User: The target is a nuclear transport factor 2 family protein from the Terrabacteria group. Its site mixes aromatic side chains with acidic and basic ones, so how does a nanobody cover the greasy surface while accommodating the charges?

Target: MAASERRRIARESYLAFAAGGRSFFEERLGEGFSFSSPADPQLDRDGWFERCWPAAGRGQEFEFVRLLETGDEVIVTYEIRRPDGSGARNTEVLTFDDEDMFVSTEVYFGWELT

Starting nanobody: EVQLVESGGGLVQAGGSLRLSCAASGRTLSTYIMGWFRQAPGKERTFVARIKWSDGSTYYADSVKGRFTISRDNAKNTVYLQMNSLKPEDTAIYYCAARRLLDPYSPYAYWGQGTQVTVSS

Here is the predicted structure of the unmutated complex.
Amino acid sequence: MAASERRRIARESYLAFAAGGRSFFEERLGEGFSFSSPADPQLDRDGWFERCWPAAGRGQEFEFVRLLETGDEVIVTYEIRRPDGSGARNTEVLTFDDEDMFVSTEVYFGWELT
Amino acid sequence: EVQLVESGGGLVQAGGSLRLSCAASGRTLSTYIMGWFRQAPGKERTFVARIKWSDGSTYYADSVKGRFTISRDNAKNTVYLQMNSLKPEDTAIYYCAARRLLDPYSPYAYWGQGTQVTVSS
Repeated sequence: MAASERRRIARESYLAFAAGGRSFFEERLGEGFSFSSPADPQLDRDGWFERCWPAAGRGQEFEFVRLLETGDEVIVTYEIRRPDGSGARNTEVLTFDDEDMFVSTEVYFGWELT
Repeated sequence: EVQLVESGGGLVQAGGSLRLSCAASGRTLSTYIMGWFRQAPGKERTFVARIKWSDGSTYYADSVKGRFTISRDNAKNTVYLQMNSLKPEDTAIYYCAARRLLDPYSPYAYWGQGTQVTVSS
């Protein structure tokens, strides 16, 4: 059950982000949570809320290309679109602990959508 | 990071035209989307138009389509908003803004100070 549960939680995290559902992240980001992207290569949990959370709840829409679970990771490829007509296809690797809390997120920029 | 300065606002009669400029400095804009937003008195800031610096592609809010044109000049690091057929409801402070193209976690984070546009009836 943990396999399909982690994929469900992963999907929900993007939907919660788009909806501005901060409580989801306050409940699920672990104390030692780390975040890495080309723009922000090393953030802790507080850093994520400071640097990334301001983008939440802005009308963005996610379509999932793949959600692949391997061990304690879920690999998510998605297409995001924004109200300004822009979009991107990116991949993120989400790592979970034994209690299905987020341990880390790694972001890999892909390409812009037309 | 990126510094943005708007200019070109003013008072104009309905049906008239204005061209706003947004000079950008601080770094290369090739990975950015540049946008115009506006804020009428007592209202929230709203999206007007944006242009991708990399390829010049544009997108407009429905309320301005056919009347406003966003463009860029790569050599001058400047974005323009040509506003034609102006209406009193276009009265607002217009802000230039920028965000990173691919970053899902970056809002429009760089803002100019704004330039006032007033359209009299």

Advisor: It starts with CDR3 against the hydrophobic residues and CDR2 beside the acidic D84 and E112 of the target. All structures and binding outcomes here are computed, not measured. Numbering runs sequentially along each chain, with no antibody scheme. Substitutions are always in the binder, and each trial is compared with the parent, the best design so far.

User: The first trial is M34I+P107F. M34 in CDR1 has no steady target contact, and P107 in CDR3 rests on the target's A55. What happens?

Advisor: Predicted affinity increases, and this becomes the parent. F107 reaches target R58 as well as A55, and binder P104 gains target Y78 and V107. The ring's extra reach probably helps, though I34, still out of contact, may contribute.

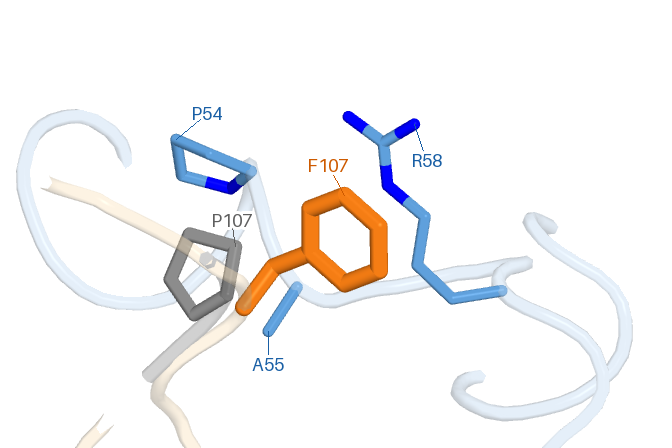
P107F beside target P54, A55 and R58, with the old side chain gray, the new one orange and target residues blue. The close-ups each come from a single predicted structure, whose polar contacts are dashed; the text goes by what most predictions agree on, which may be fewer bonds.

User: Next is K52R+S57N+R99L+F107P. K52 pairs with target E112 and S57 is out of contact. R99 lies against target R82, salt-bridges D84 and hydrogen-bonds S86.

Advisor: The variant is expected to be a much weaker binder. R52 keeps the salt bridge, but L99 touches only R82, and P107 trades R58 for P54. Either loss could be responsible.

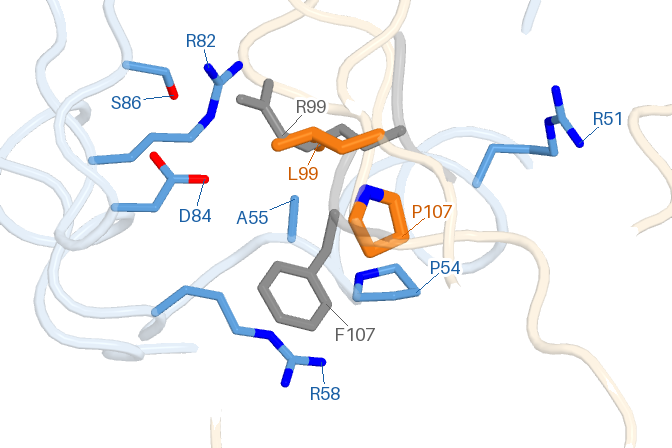
R99L and F107P with target A55, R58, R82, D84 and S86.

User: What about R100M, where the CDR3 arginine leans on target A39?

Advisor: Predicted affinity is about unchanged, so the parent stays. M100 adds target F109, while binder P104 loses target V107 and a backbone hydrogen bond to R82. The arginine's charge seems dispensable.

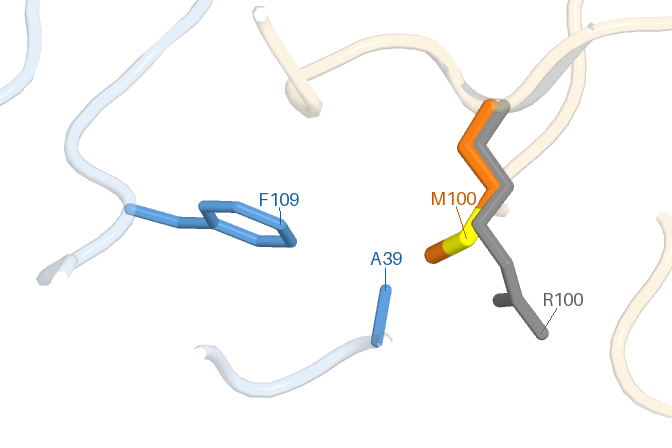
R100M beside target A39 and F109.

User: And Y105S+S106P? Y105 sits among target F17, F35, C52 and V107 and hydrogen-bonds E92. S106 has a backbone hydrogen bond with target R82.

Advisor: Predicted affinity decreases sharply, and no reliable binding pose emerges. Serine cannot fill the tyrosine's space, and proline constrains the backbone and lacks an amide hydrogen. Either could upset the loop.

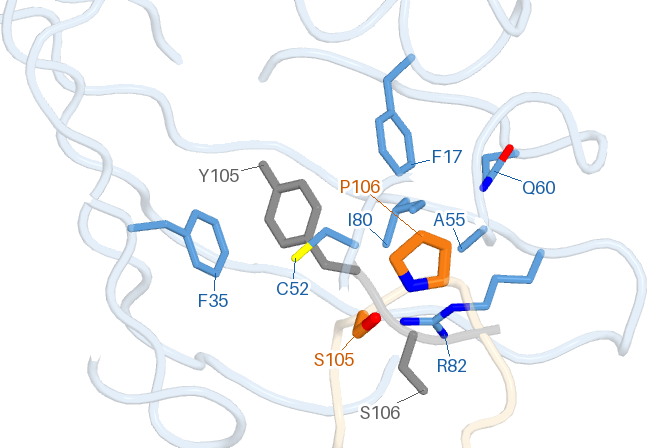
Y105S and S106P with target F17, F35, C52 and R82.

User: R99Q replaces the arginine that bonds to target D84 and S86 beside R82. How does it fare?

Advisor: It is expected to be a stronger binder and becomes the parent. Q99 only grazes R82 and D84, while binder R50 gains a salt bridge to D84 and L101 a backbone hydrogen bond to R82. Removing a positive charge beside R82, while staying polar, plausibly outweighs the lost bonds.

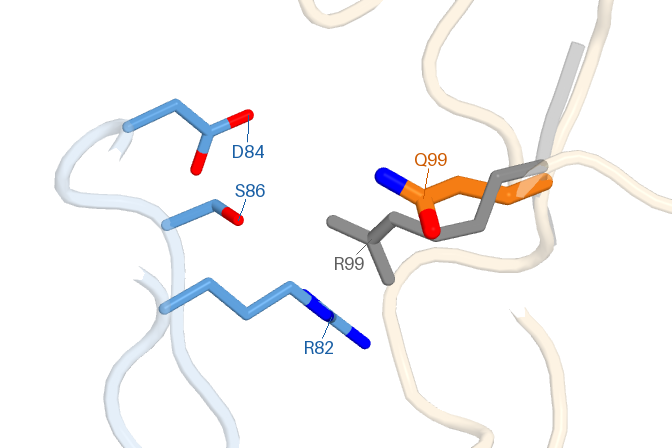
R99Q near target R82, D84 and S86.

User: Now T31I+I33L+K52R+S57N. T31 and S57 have no steady contacts, I33 brushes target R82 and S86, and K52 pairs with E112.

Advisor: Predicted affinity increases, and all four are carried forward. R52 both pairs with E112 and lies against it, L33 brushes D84 and S86, and I31 and N57 stay clear. Binder Y59 and Y108 gain packing on target G85 and D84 respectively, although R50 loses its salt bridge. Arginine's broader contact may help, but no substitution is isolated.

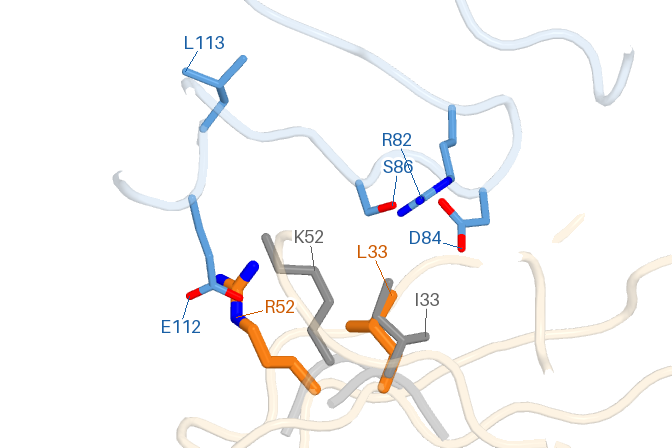
K52R and I33L with target R82, D84, S86 and E112.

User: What of F107P+A109S? Binder F107 covers target A55 and R58, and binder A109 makes no lasting contact.

Advisor: This is expected to be a far weaker binder. P107 touches P54 and A55 but misses R58, and S109 stays out of contact. That again points to the phenylalanine's value, though a serine effect cannot be excluded.

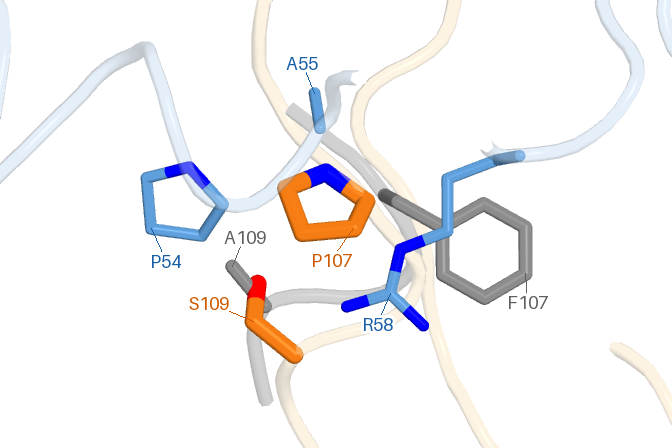
F107P and A109S with target P54, A55 and R58.

User: Consider R52T+L101F+S106T+F107H. R52 and L101 both meet target E112, S106 bonds to R82, and F107 covers A55 and R58.

Advisor: There is a large decrease in predicted affinity. F101 and H107 keep the same partners, but T52 offers a hydrogen bond in place of the salt bridge, and T106 loses R82. Those weakened polar links are plausible causes.

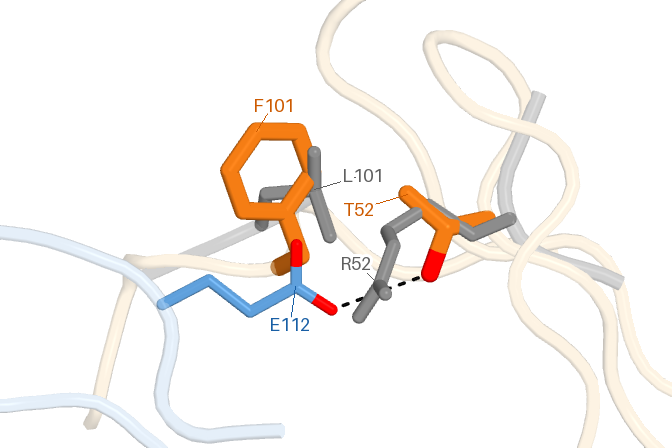
L101F and R52T beside target E112.

User: Then L33H+R52E+Q99A+Y105D? L33 and Q99 touch the target lightly, R52 pairs with E112, and Y105 fills the aromatic pocket by E92.

Advisor: Predicted affinity decreases steeply, with no dependable pose. In the parent's arrangement, E52 would face target E112 and D105 would bring a charge into a greasy pocket near E92, so repulsion is a reasonable suspect.

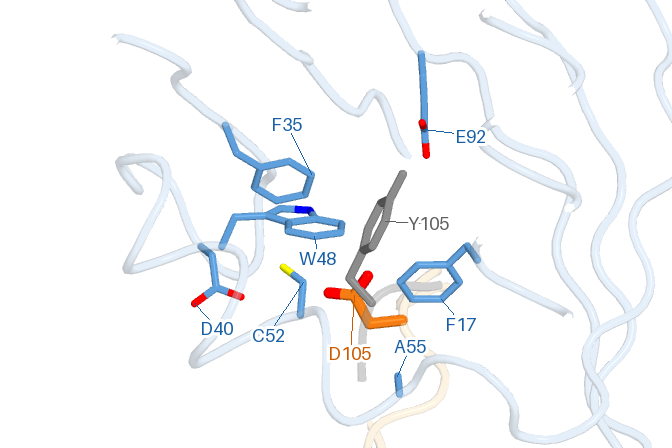
Y105D with target F17, F35, C52 and E92.

User: How about Q99N+R100Q+F107P+Y108L? The old residues touch target R82, A39, A55 with R58, and D84, respectively.

Advisor: A much weaker binder is expected, and the complex cannot be placed with confidence. Leucine cannot reproduce the Y108 hydrogen bond to D84, and the ring at 107 is gone too, but their shares are unknown.

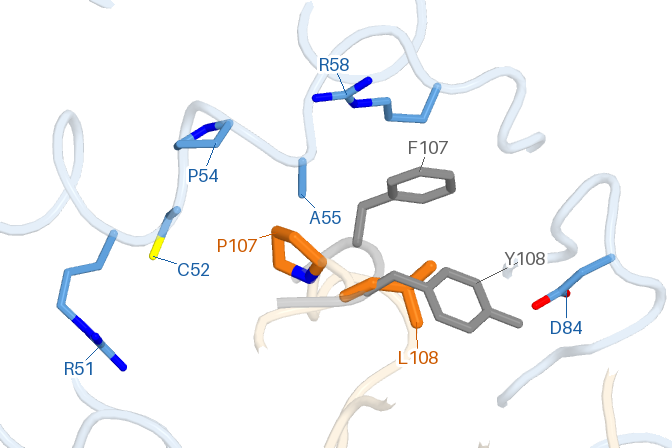
F107P and Y108L laid onto the earlier design's pose, with target A55, R58 and D84.

User: In R50Y+R100V, R50 hydrogen-bonds the backbone of target D84, and R100 rests on A39. What follows?

Advisor: Predicted affinity decreases greatly, again without a trustworthy pose. Since position 100 tolerates methionine, suspicion falls on losing R50 beside the acidic loop, although a branched valine could also distort CDR3.

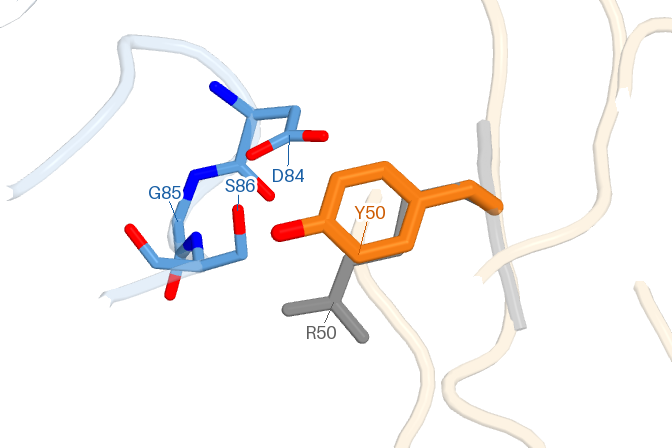
R50Y laid onto the earlier design's pose, with target D84, G85 and S86.

User: Next, R52G+P104H. R52 pairs with target E112, and P104 sits against Y78.

Advisor: The pair is expected to make a far weaker binder. H104 reaches target Y14, F17, F62, Y78 and I80 and hydrogen-bonds Y78 and E92, while G52 touches nothing. The new contacts may not repay the lost salt bridge, or burying histidine and giving up proline's rigidity may carry their own cost.

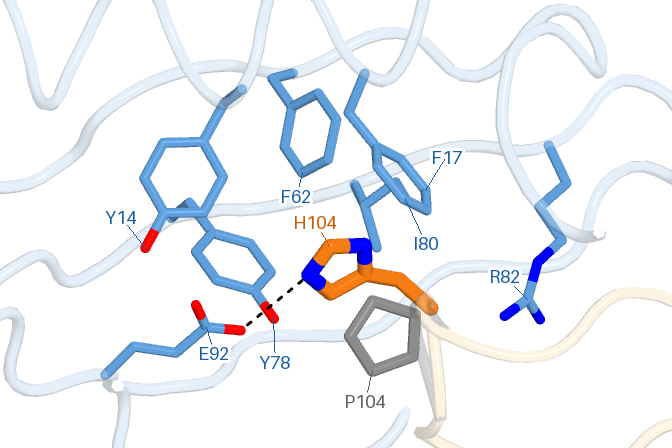
P104H with target Y14, F17, F62, Y78, I80 and E92.

User: What does Y59G do? This CDR2 tyrosine lies on target D84 and G85.

Advisor: Predicted affinity decreases by a wide margin. G59 hardly reaches D84, suggesting that the ring provides important cover for this target loop.

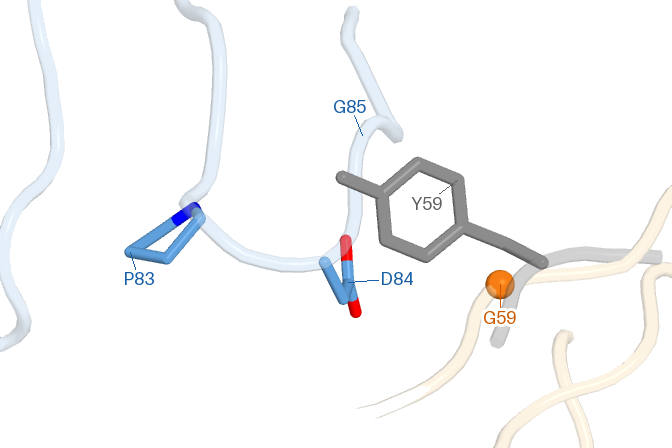
Y59G near target P83, D84 and G85.

User: And D103I? D103 sits near the like-charged target D40, touches F109 and has a backbone hydrogen bond to R82.

Advisor: It is expected to be a much weaker binder. I103 keeps F109 and R82 and adds A39, but binder L102 loses target A88 and Y105 loses target V107. Aspartate may support a loop shape worth more than relief from the repulsion.

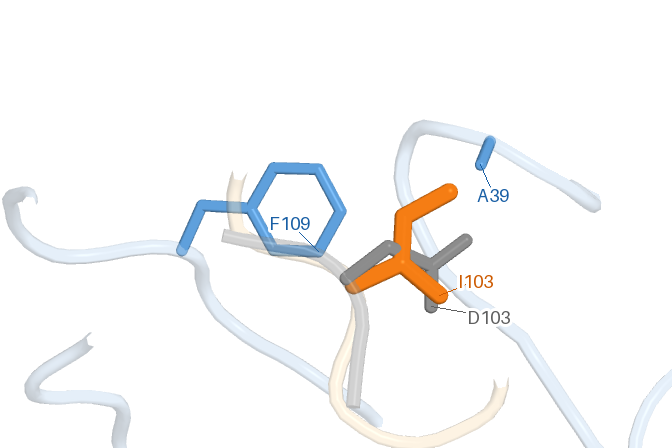
D103I beside target A39 and F109.

User: L101W enlarges the leucine lying against target E112. What is the result?

Advisor: Predicted affinity decreases substantially. W101 keeps E112 and gains a backbone hydrogen bond to R82, while binder L102 loses target A88. The bulk may displace its neighbor, though these contacts explain little of so large a drop.

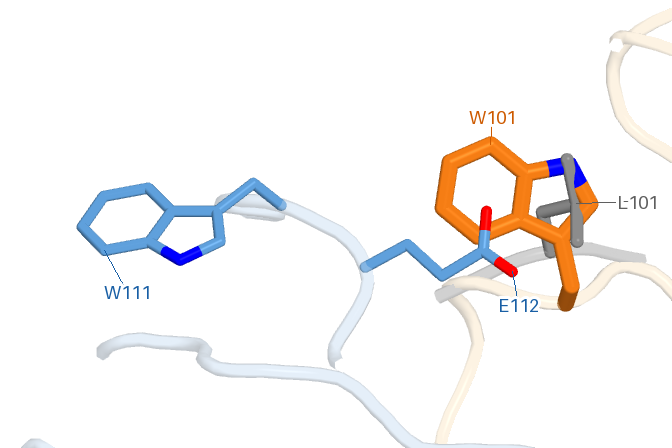
L101W beside target W111 and E112.

User: What about Y59K, at the tyrosine covering target D84 and G85?

Advisor: A weaker binder is expected, though the drop is smaller than with glycine. K59 lies against D84 without a salt bridge and loses G85. Its long chain probably replaces only part of the ring's surface.

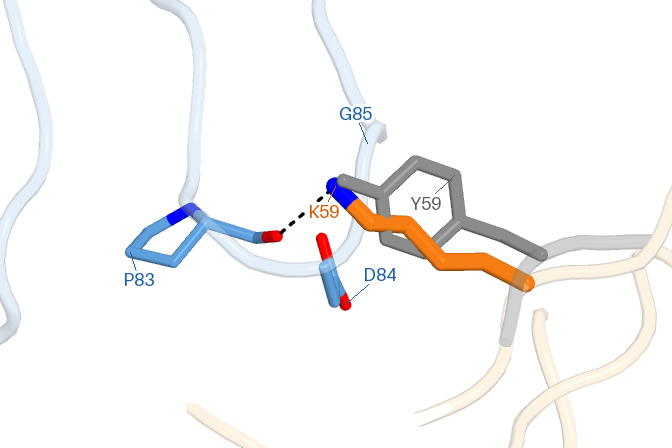
Y59K near target P83, D84 and G85.

User: Take L102Y+Y105W+F107M+Y108W. L102 nestles against target A88, F109, W111 and E112. Y105 fills the pocket, F107 covers A55 and R58, and Y108 bonds to D84.

Advisor: Predicted affinity decreases heavily, and no convincing pose remains. Enlarging several closely fitted side chains may overcrowd the site, and both tyrosine hydroxyls disappear.

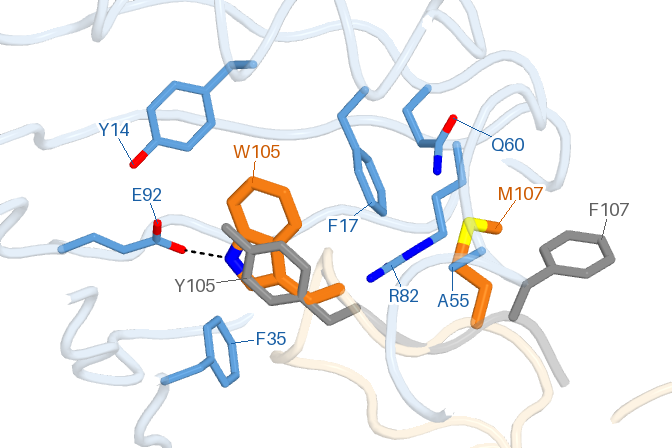
Y105W and F107M with target F17, F35, A55 and E92.

User: How does Q99I fare, given that Q99 only brushes target R82?

Advisor: It is expected to be a far weaker binder. I99 presses on R82, while binder L102 loses target A88 and Y105 loses packing on target E92 and V107. Neutrality alone seems insufficient, and a branched hydrophobic residue may shift the loop.

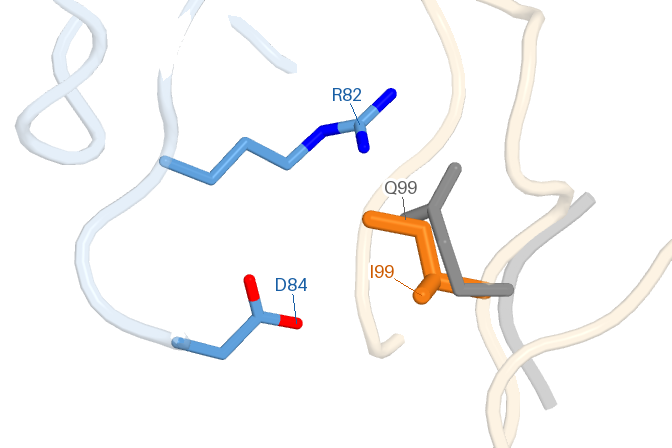
Q99I near target R82 and D84.

User: And Y59T+R100H+D103S+Y105F? Y59 covers target D84 and G85, R100 touches A39, D103 meets F109 and R82, and Y105 bonds to E92.

Advisor: Predicted affinity decreases markedly. F105 stays among F17, F35 and C52 but loses E92 and V107, and T59 scarcely reaches D84. H100 moves to F109, and S103 keeps F109 and R82. The missing hydroxyl at 105 and ring at 59 are likely contributors.

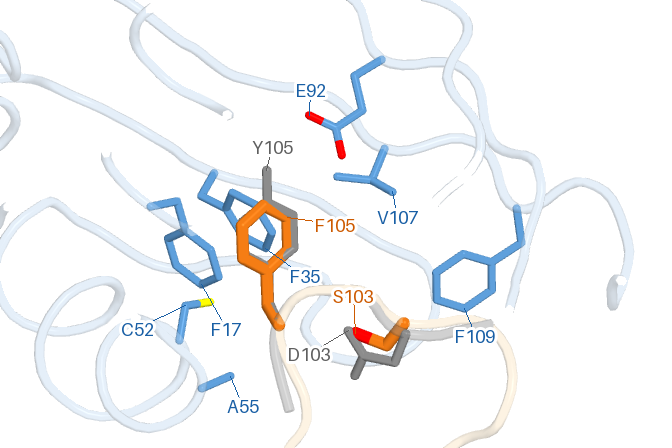
Y105F and D103S with target F17, F35, C52, E92, V107 and F109.

User: Which design is best overall?

Advisor: The one carrying T31I+I33L+M34I+K52R+S57N+R99Q+P107F. It has a confidently modelled interface and is expected to be a much stronger binder than the start.

Final nanobody: EVQLVESGGGLVQAGGSLRLSCAASGRTLSIYLIGWFRQAPGKERTFVARIRWSDGNTYYADSVKGRFTISRDNAKNTVYLQMNSLKPEDTAIYYCAAQRLLDPYSFYAYWGQGTQVTVSS

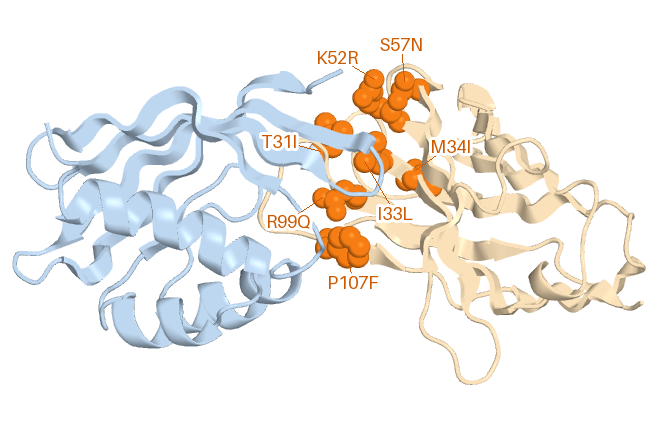
The whole final complex, with the target pale blue, the binder pale orange and side chains that differ from the start as orange spheres.

User: So what does this target want from a binder?

Advisor: The predictions favor a closely fitted CDR3. Binder Y105 puts a ring among target F17, F35, C52 and V107 and a hydroxyl by E92. L102 supplies hydrophobic contact with target F109 and W111, and F107 spans A55 and R58. Around the acidic residues, they favor R52 against target E112, and R50, Y59 and Y108 around D84. Of these, only Y59 is tested alone.

Single substitutions also favor neutral, polar glutamine at 99 beside target R82, leucine over tryptophan at 101, and aspartate over isoleucine at 103, while 100 accepts methionine. The things to avoid are a positive or branched hydrophobic residue at 99, losing the rings at 59, 105 or 107, removing the positive charges at 50 or 52, and adding bulk that gains a local contact while unseating the rest of CDR3.